A binder for this site had to cover greasy helical side chains while accommodating the arginines and exposed loop backbone around them. The target was a nitroreductase family deazaflavin-dependent oxidoreductase from Chloroflexota, and the binder was a 72-residue miniprotein. All structures and binding outcomes here were computed, with no affinity measurements behind them.

Target sequence: MLIALLDLFGIRARVERVLVRYTGYSLLSRHVTKRIGVGYVPTLLLVSIGQRSGELRESPLFYFEDGDDYFVVGSIGGSPRHPQWYRNLLADPHAWVYVRRRRIPVLASLVEGEDRERLWPIAARAYPRYDEMIEEAYPREIPLVRLSHRTG

Starting binder: EERRFYADVAGVIEEDGKRYAVINLEKEDGDQAPFPYKLKSEEELEELKRLKNISAEEAAELIRRVLESLKQ

Predicted structure:
């Protein structure tokens, strides 16, 4: 019983990754956007390099755009722990994203200072839960990560 | 028990007059999946919001509860 239920989680997580990769569609965002007041939150598939294994790891993430860059938020809800994909990016900032079915090589960097003050409200406007997560995650500061196109 | 999952109530939606908590269940390794929990009461929603860090056994039980809620 319990093993079969965890297998369901694994299958559903895989479906989410496949849908985002090949269609740009997110089941999480669909469930959120079926309601008033919160529009569809765009989702990308981040491909990061596993910090221990070197294997590629796929993570479906809400994102927003500003200029030519993509931005993602390093939350696991309000968890006091950083998500594994963020720790992977700290170890190696070279990554890829699937956005609107296109695979784009990117370089990750942490958004800090005045840029964070300007950009965080954009994330929170798209998904207001992010503001609630700040207190829940304390003392961990939830990272806001810039994903820039890389040329090599 | 080792807490290897995080349960986050990502939002509350309404569809056809029914209310659902959208629970994003995330495993420590980065896998994640959403589950719609059909709500019967506000008390249920507040209980779900308190789950947070949970064990694999608790995650399985949460999934069982999600499935049961949808039969209603």
């Amino acid at each position: 019983m319990l093993i079969a239920l965890l297998d369901l989680f694994g299958i559903r997580a895989r479906v989410e990754r496949v849908l985002v990769r090949y269609t740009g569609y997110s089941l999480l965002s669909r469930h959120v956007t079926k309601r008033i007041g919160v529009g569809y939150v765009p989702t990308l598939l981040l491909v990061s390099i596993g910090q221990r294994s070197g294997e590629l790891r796929e993570s479906p993430l809400f994102y927003f755009e500003d200029g030519d860059d993509y931005f993602v938020v390093g939350s696991i809800g309000g968890s006091p722990r950083h998500p594994q994909w963020y720790r992977n990016l700290l170890a190696d900032p070279h990554a890829w994203v699937y956005v609107r079915r296109r695979r784009i090589p990117v370089l990750a960097s942490l958004v800090e200072g005045e840029d964070r003050e300007r950009l965080w409200p954009i994330a929170a406007r798209a998904y207001p839960r992010y503001d609630e997560m700040i207190e829940e995650a304390y003392p961990r500061e939830i990272p806001l990560v810039r994903l820039s196109h890389r040329t090599g | 028990e080792e807490r290897r999952f995080y349960a986050d109530v990502a939002g509350v939606i309404e569809e056809d007059g029914k209310r659902y908590a959208v629970i994003n269940l995330e495993k420590e390794d980065g896998d994640q999946a959403p589950f719609p929990y059909k709500l019967k009461s506000e008390e249920e929603l507040e209980e779900l919001k308190r789950l947070k860090n949970i064990s694999a056994e608790e995650a399985a039980e949460l999934i069982r509860r999600v499935l049961e809620s949808l039969k209603q």

In the starting model, the binder's three strands lay against the target's helices and its I76 to S79 loop, while the binder's second helix met target L2, L5 and L6. Each variant was built on the best design so far and compared with it. Residues below belong to the binder unless assigned to the target.

With A10->I, E26->Q and A60->E, predicted engagement of the target persisted essentially unchanged. On the first strand, I10 lost alanine's backbone hydrogen bond to target Y127 and only grazed the nearby hydrophobic residues. Q26, on the second strand, and E60, on the second helix, gained hydrogen bonds to the backbone of target G77 and L5, respectively. Gains and losses may have cancelled, and the starting design was kept.

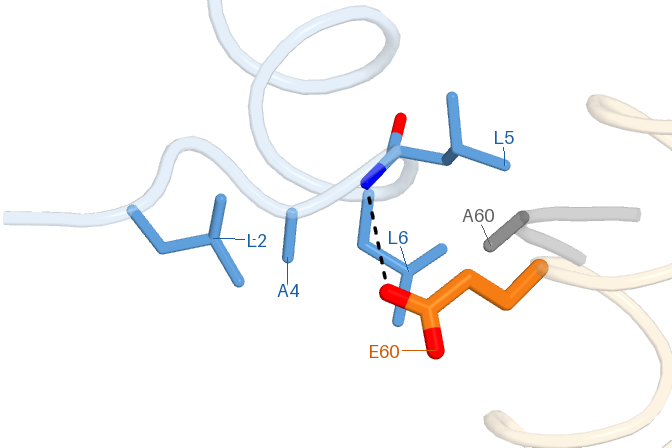
A60->E beside target L2, L5 and L6, with the old side chain gray, the new one orange and target residues blue. These views use one predicted model apiece and draw its polar contacts as dashes; the text goes by what most predictions agree on, which may be fewer bonds.

The variant carrying A10->M and N53->I was predicted to associate far more readily, and it became the best design so far. M10 traded the backbone hydrogen bond for side-chain contact with target L28, V32 and Y127, a nonpolar patch that plausibly suited a long, flexible side chain. Loop residue 53 lost its hydrogen bond to target R81 and found no steady partner. Methionine offered the clearer explanation, although neither substitution was tested alone.

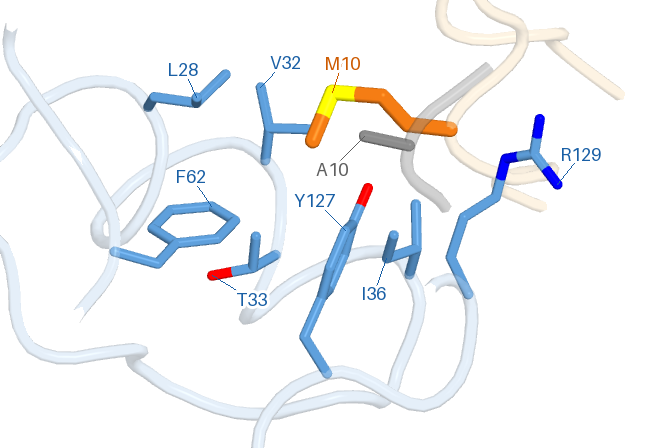
A10->M among target L28, V32, I36 and Y127.

Relative to this design, M10->Q, G30->W and A33->K greatly weakened the predicted association. No reliable pose emerged, so the new contacts were unknown. Glutamine may have been too polar for methionine's patch, while on the third strand tryptophan added bulk and lysine brought positive charge where alanine had touched target F9 and R12.

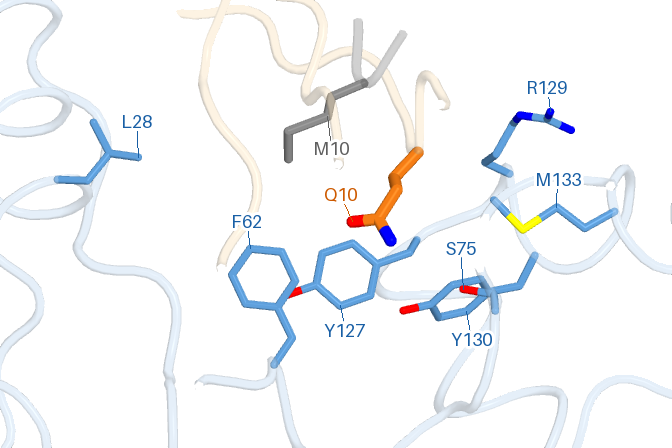
M10->Q near target L28, F62 and Y127.

Predicted binding after D8->H, E15->Q and K27->Y was on par with that of the best design so far, which stayed in place. H8 lost a salt bridge to target R129, but escaped the like charge of target E136 and touched target M133. Q15 turned a salt bridge with target R35 into a hydrogen bond, and Y27 met target F9 as lysine had. Neither salt bridge appeared indispensable.

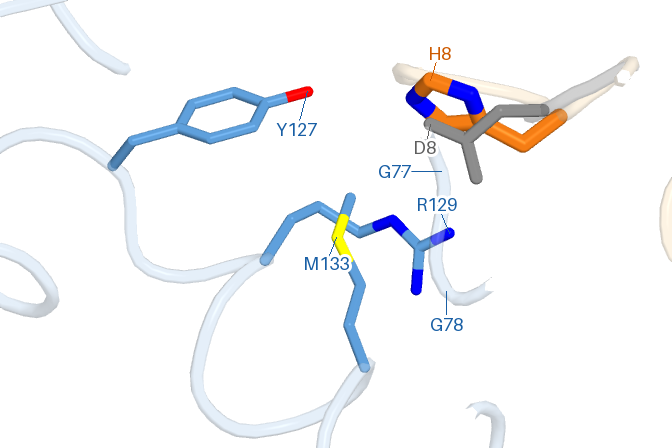
D8->H near target G77, R129 and M133.

E15->S and E26->V left modelled engagement about the same and were not retained. Serine scarcely reached target R35, again suggesting that this salt bridge mattered little. Valine rested against target I76 as glutamate had, so that contact did not require an acid.

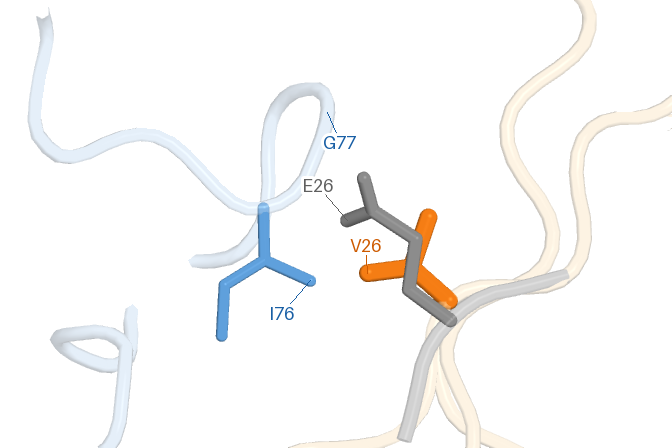
E26->V beside target I76 and G77.

The Y6->F and A59->D variant was expected to associate much less readily and could not be placed with confidence. Y6, on the first strand, had lain against target I76, S79 and R81, where its hydroxyl may have suited the polar surroundings. Helical A59 had brushed target L6, an unpromising neighbor for a carboxylate. Either change could have been responsible.

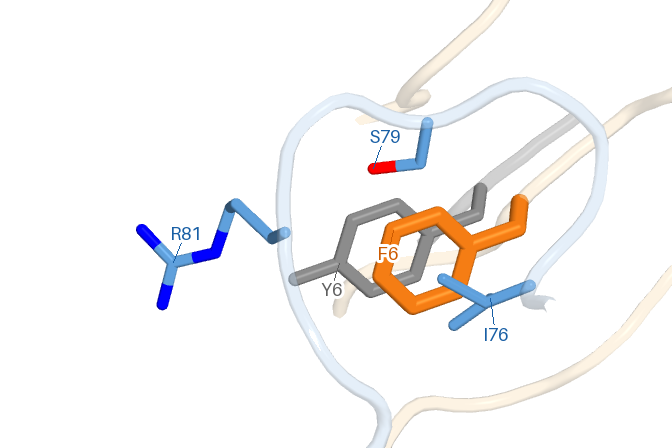
Y6->F near target I76, S79 and R81, with the variant laid onto the earlier design's pose.

Together, F5->Y, E26->W and K27->W weakened the predicted association. Y5 kept its contacts with target L6 and F9, W27 stayed against target F9, and W26 extended from target I76 to G77. Elsewhere, E28 lost a salt bridge to target R87. The larger aromatics found little new surface, but the contacts did not clearly explain the decline.

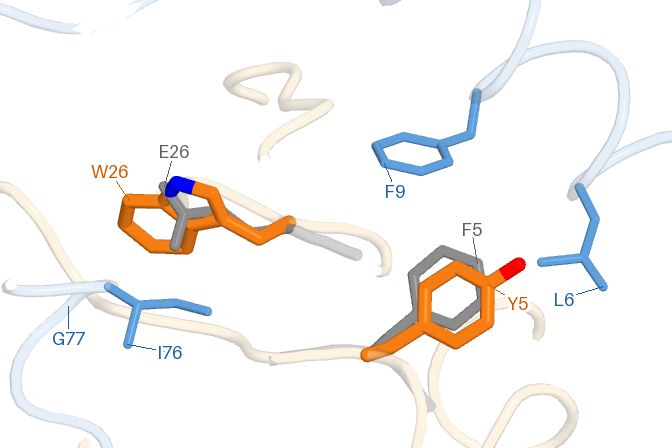
E26->W and F5->Y with target L6, F9, I76 and G77.

After I13->V, A33->E and P34->I, computed binding was far worse and the pose shifted. V13 lost contact with target R35. On the third strand, E33 left target F9 and R12 for P60, while I34 lost proline's backbone hydrogen bond to target R12 and its contacts with target L28 and V32. Compact alanine and rigid proline may have been what seated this strand.

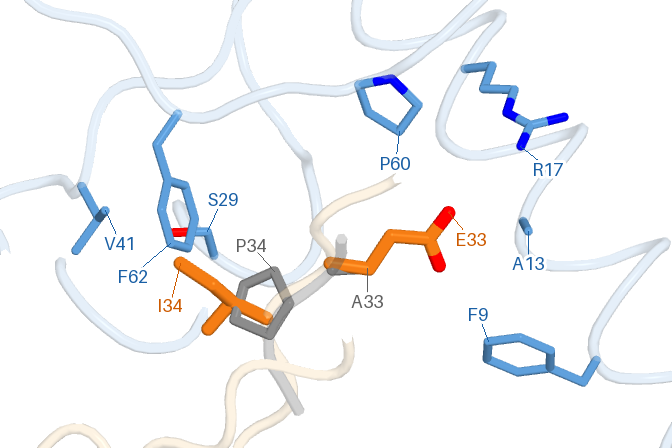
P34->I and A33->E near target F9, P60 and F62, with the old binder laid onto the new pose.

With E26->F, K27->N and E28->D, predicted engagement intensified, and all three were carried forward. F26 covered target I76 and G77, plausibly because a flat ring can lie close to glycine, although tryptophan had reached both in a poorer variant. N27 still met target F9. The shorter loop residue D28 gave up salt bridges to target R81 and R87, yet elsewhere M10 reached target I36 and K52 hydrogen-bonded to the backbone of target G77. The gain could not be assigned to one substitution.

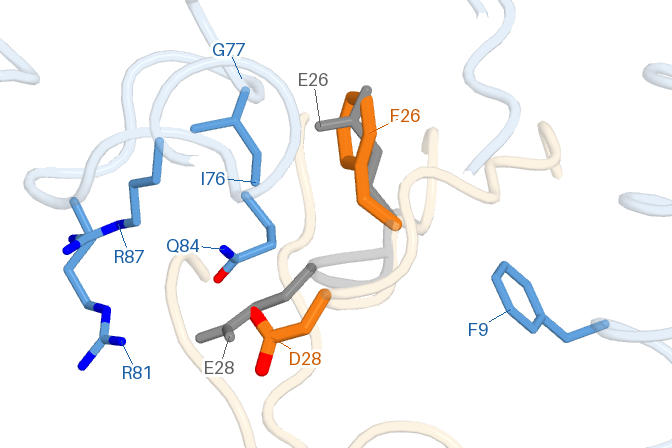
E28->D and E26->F with target I76, G77, R81, Q84 and R87.

The variant with F5->V and A59->K was predicted to associate far less readily. Valine, in the loop before the first strand, lost the ring's contacts with target L6 and F9. K59 reached target F9, putting a charged residue beside hydrophobic surface, and M10 slipped away from target V32 and I36. Poorer nonpolar coverage was a likely cause.

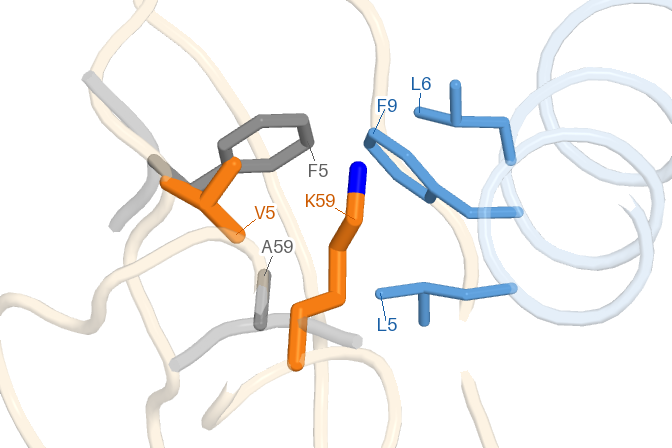
A59->K and F5->V beside target L5, L6 and F9.

Against the best design so far, F26->Q and P34->L sharply weakened the modelled association. Q26 kept target I76 but lost G77, and the hydrogen bond from K52 to that glycine disappeared. L34 reproduced proline's contacts, so any cost there may have come from altered backbone rigidity or fit.

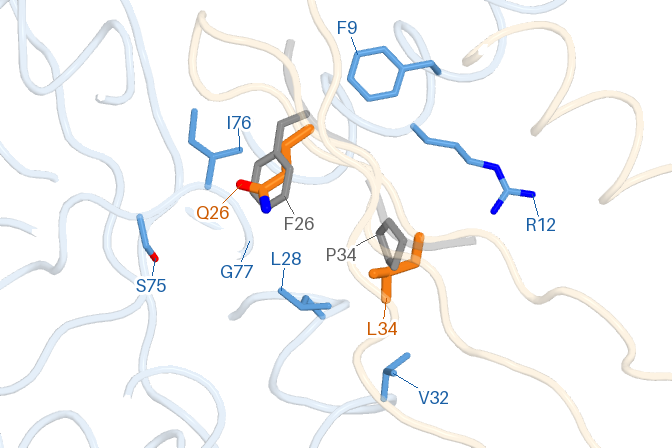
P34->L and F26->Q with target R12, L28, V32, I76 and G77.

Predicted binding after R4->D, E15->R and Q32->N was better, making this the best design so far. R4 had lacked a steady partner, whereas D4 formed a salt bridge with target R81, the most evident gain. The other changes looked unhelpful: R15 faced the like charge of target R35, and N32 lost glutamine's hydrogen bond to the backbone of target P60. An improved variant need not have improved at every position.

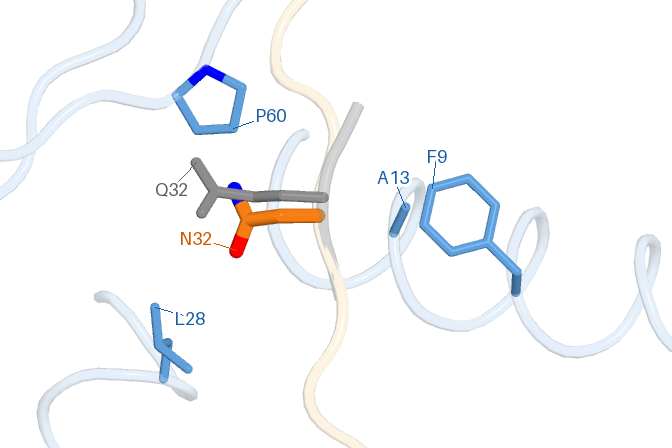
Q32->N among target F9, A13, L28 and P60.

With M10->F, D29->E and A56->T, computed engagement waned steeply. F10 added contacts with target T33 and F62, and T56 settled against target L6. However, loop residue E29 lost aspartate's salt bridge to target R57 and backbone hydrogen bond to target S59, and V9 lost its backbone hydrogen bond to target R129. The extra packing apparently could not repay the disturbed polar geometry.

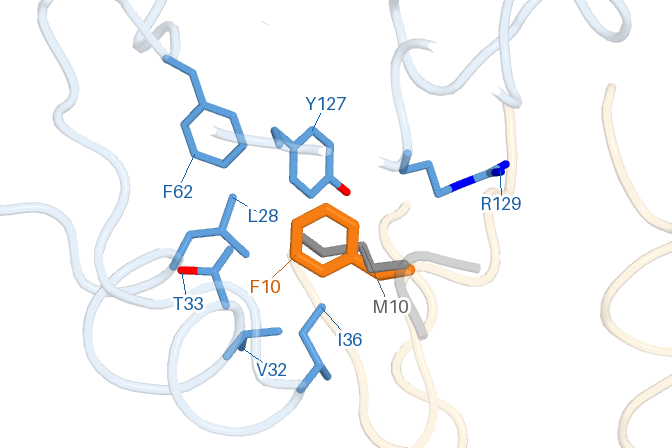
M10->F among target L28, V32, T33, F62 and Y127.

The D28->Y and N32->P variant was expected to associate much less readily, and its pose moved. D28 had by then formed a backbone hydrogen bond with target Q84, which Y28 lost. P32 sat against target P60, but proline lacks an amide hydrogen and may have distorted the strand, as its neighbor D31 lost contact with target A13.

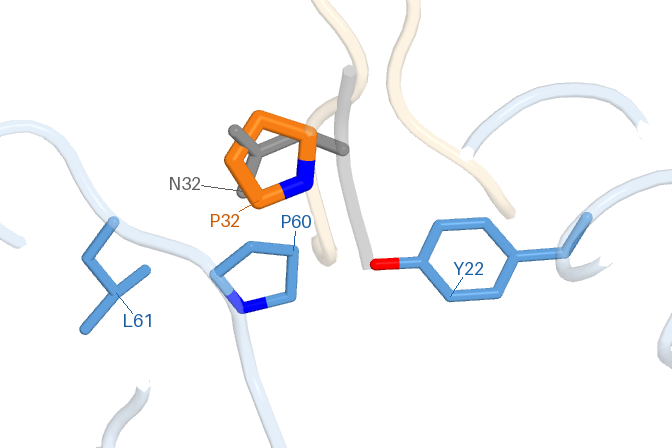
N32->P near target Y22, P60 and L61, with the old binder laid onto the new pose.

D31->K and P34->G greatly weakened the predicted association and produced a different pose. D31, on the third strand, had touched target A13 and paired with target R17, an arginine that lysine would tend to repel. K31 lay against target P60 instead. Flexible G34 lost proline's hold on target R12, L28 and V32.

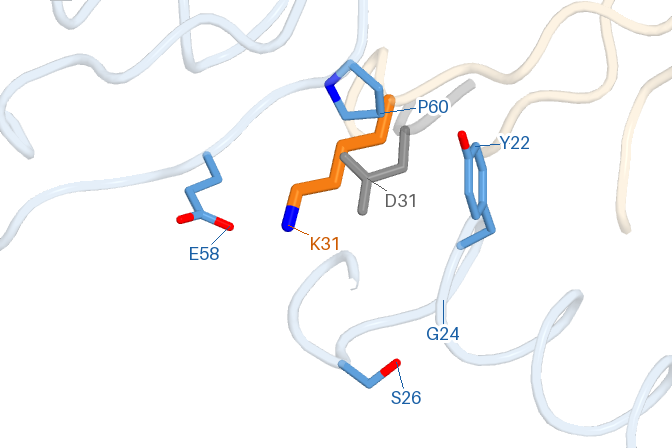
D31->K near target Y22, E58 and P60, with the old binder laid onto the new pose.

Modelled binding after A7->I, D31->S and I63->K was far worse, with a shifted pose. I7 found no lasting contact, and S31, unable to form the salt bridge, moved to target S59 and P60. K63 lost isoleucine's contact with target L5, consistent with that helical position needing a nonpolar side chain.

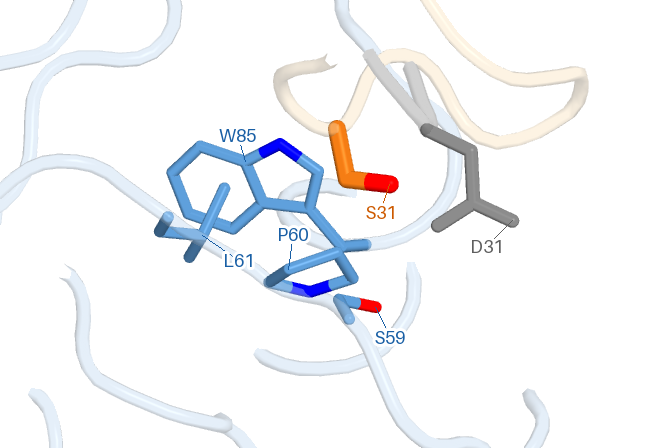
D31->S near target S59, P60 and W85, with the old binder laid onto the new pose.

With D31->E, N32->D and I63->T, predicted engagement fell sharply. E31 kept the negative charge yet lost target R17, and both it and D32 merely brushed target P60. The smaller, more polar T63 left target L5. Charge alone at position 31 was not enough in this combination.

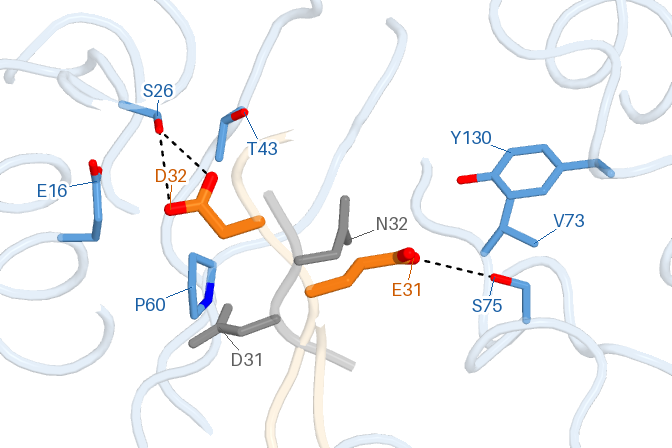
D31->E and N32->D near target E16, S26 and P60, with the old binder laid onto the new pose.

The variant carrying M10->L, D28->E and I53->N was predicted to associate far less readily. Branched L10 kept target V32 but lost L28 and Y127, suggesting that methionine's reach mattered. E28 preserved the backbone bond to target Q84. I53 had come to rest against target P80 and R81, contacts that asparagine largely lost, and the salt bridge from D4 also disappeared.

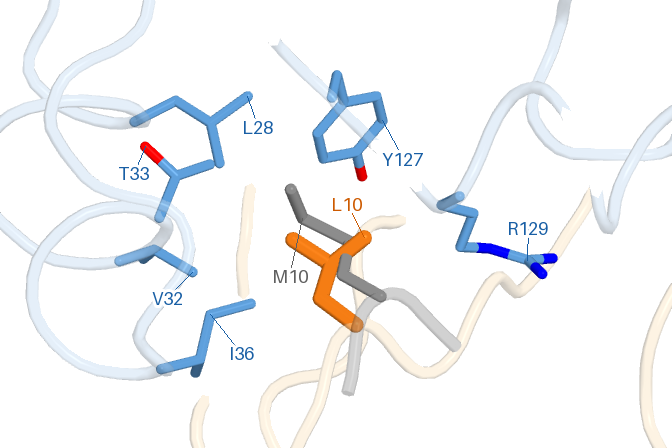
M10->L among target L28, V32, I36 and Y127.

The best design overall therefore carried R4->D, A10->M, E15->R, E26->F, K27->N, E28->D, Q32->N and N53->I. It was predicted to bind far better than the start, with a confidently modelled interface.

Final binder: EERDFYADVMGVIERDGKRYAVINLFNDDGDNAPFPYKLKSEEELEELKRLKIISAEEAAELIRRVLESLKQ

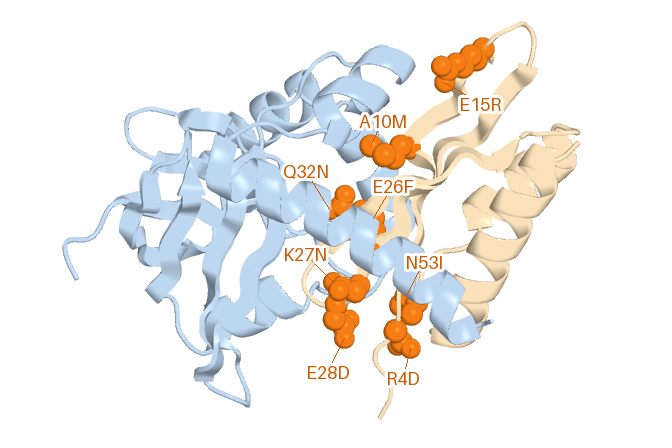
The whole final complex, with the target pale blue, the binder pale orange and side chains that differ from the start shown as orange spheres.

Although every variant combined substitutions, the predictions favored a recognizable pattern. Nonpolar contact came from flexible methionine at 10 against target L28, V32 and Y127, phenylalanine at 5 against target F9, and phenylalanine at 26 over target I76 and G77. Isoleucines at 53 and 63 covered target P80 and L5, respectively. Tyrosine at 6 lay along the target's loop, while small A33 and rigid P34 sat beside target R12. Short acids at 4, 29 and 31 paired with target R81, R57 and R17, respectively, whereas positions 8, 15 and 27 appeared more tolerant. The predictions argued against charge at 33, 59 or 63, proline at 32, crowding the second strand with tryptophans, and replacing M10, D31 or P34, even with chemically similar residues.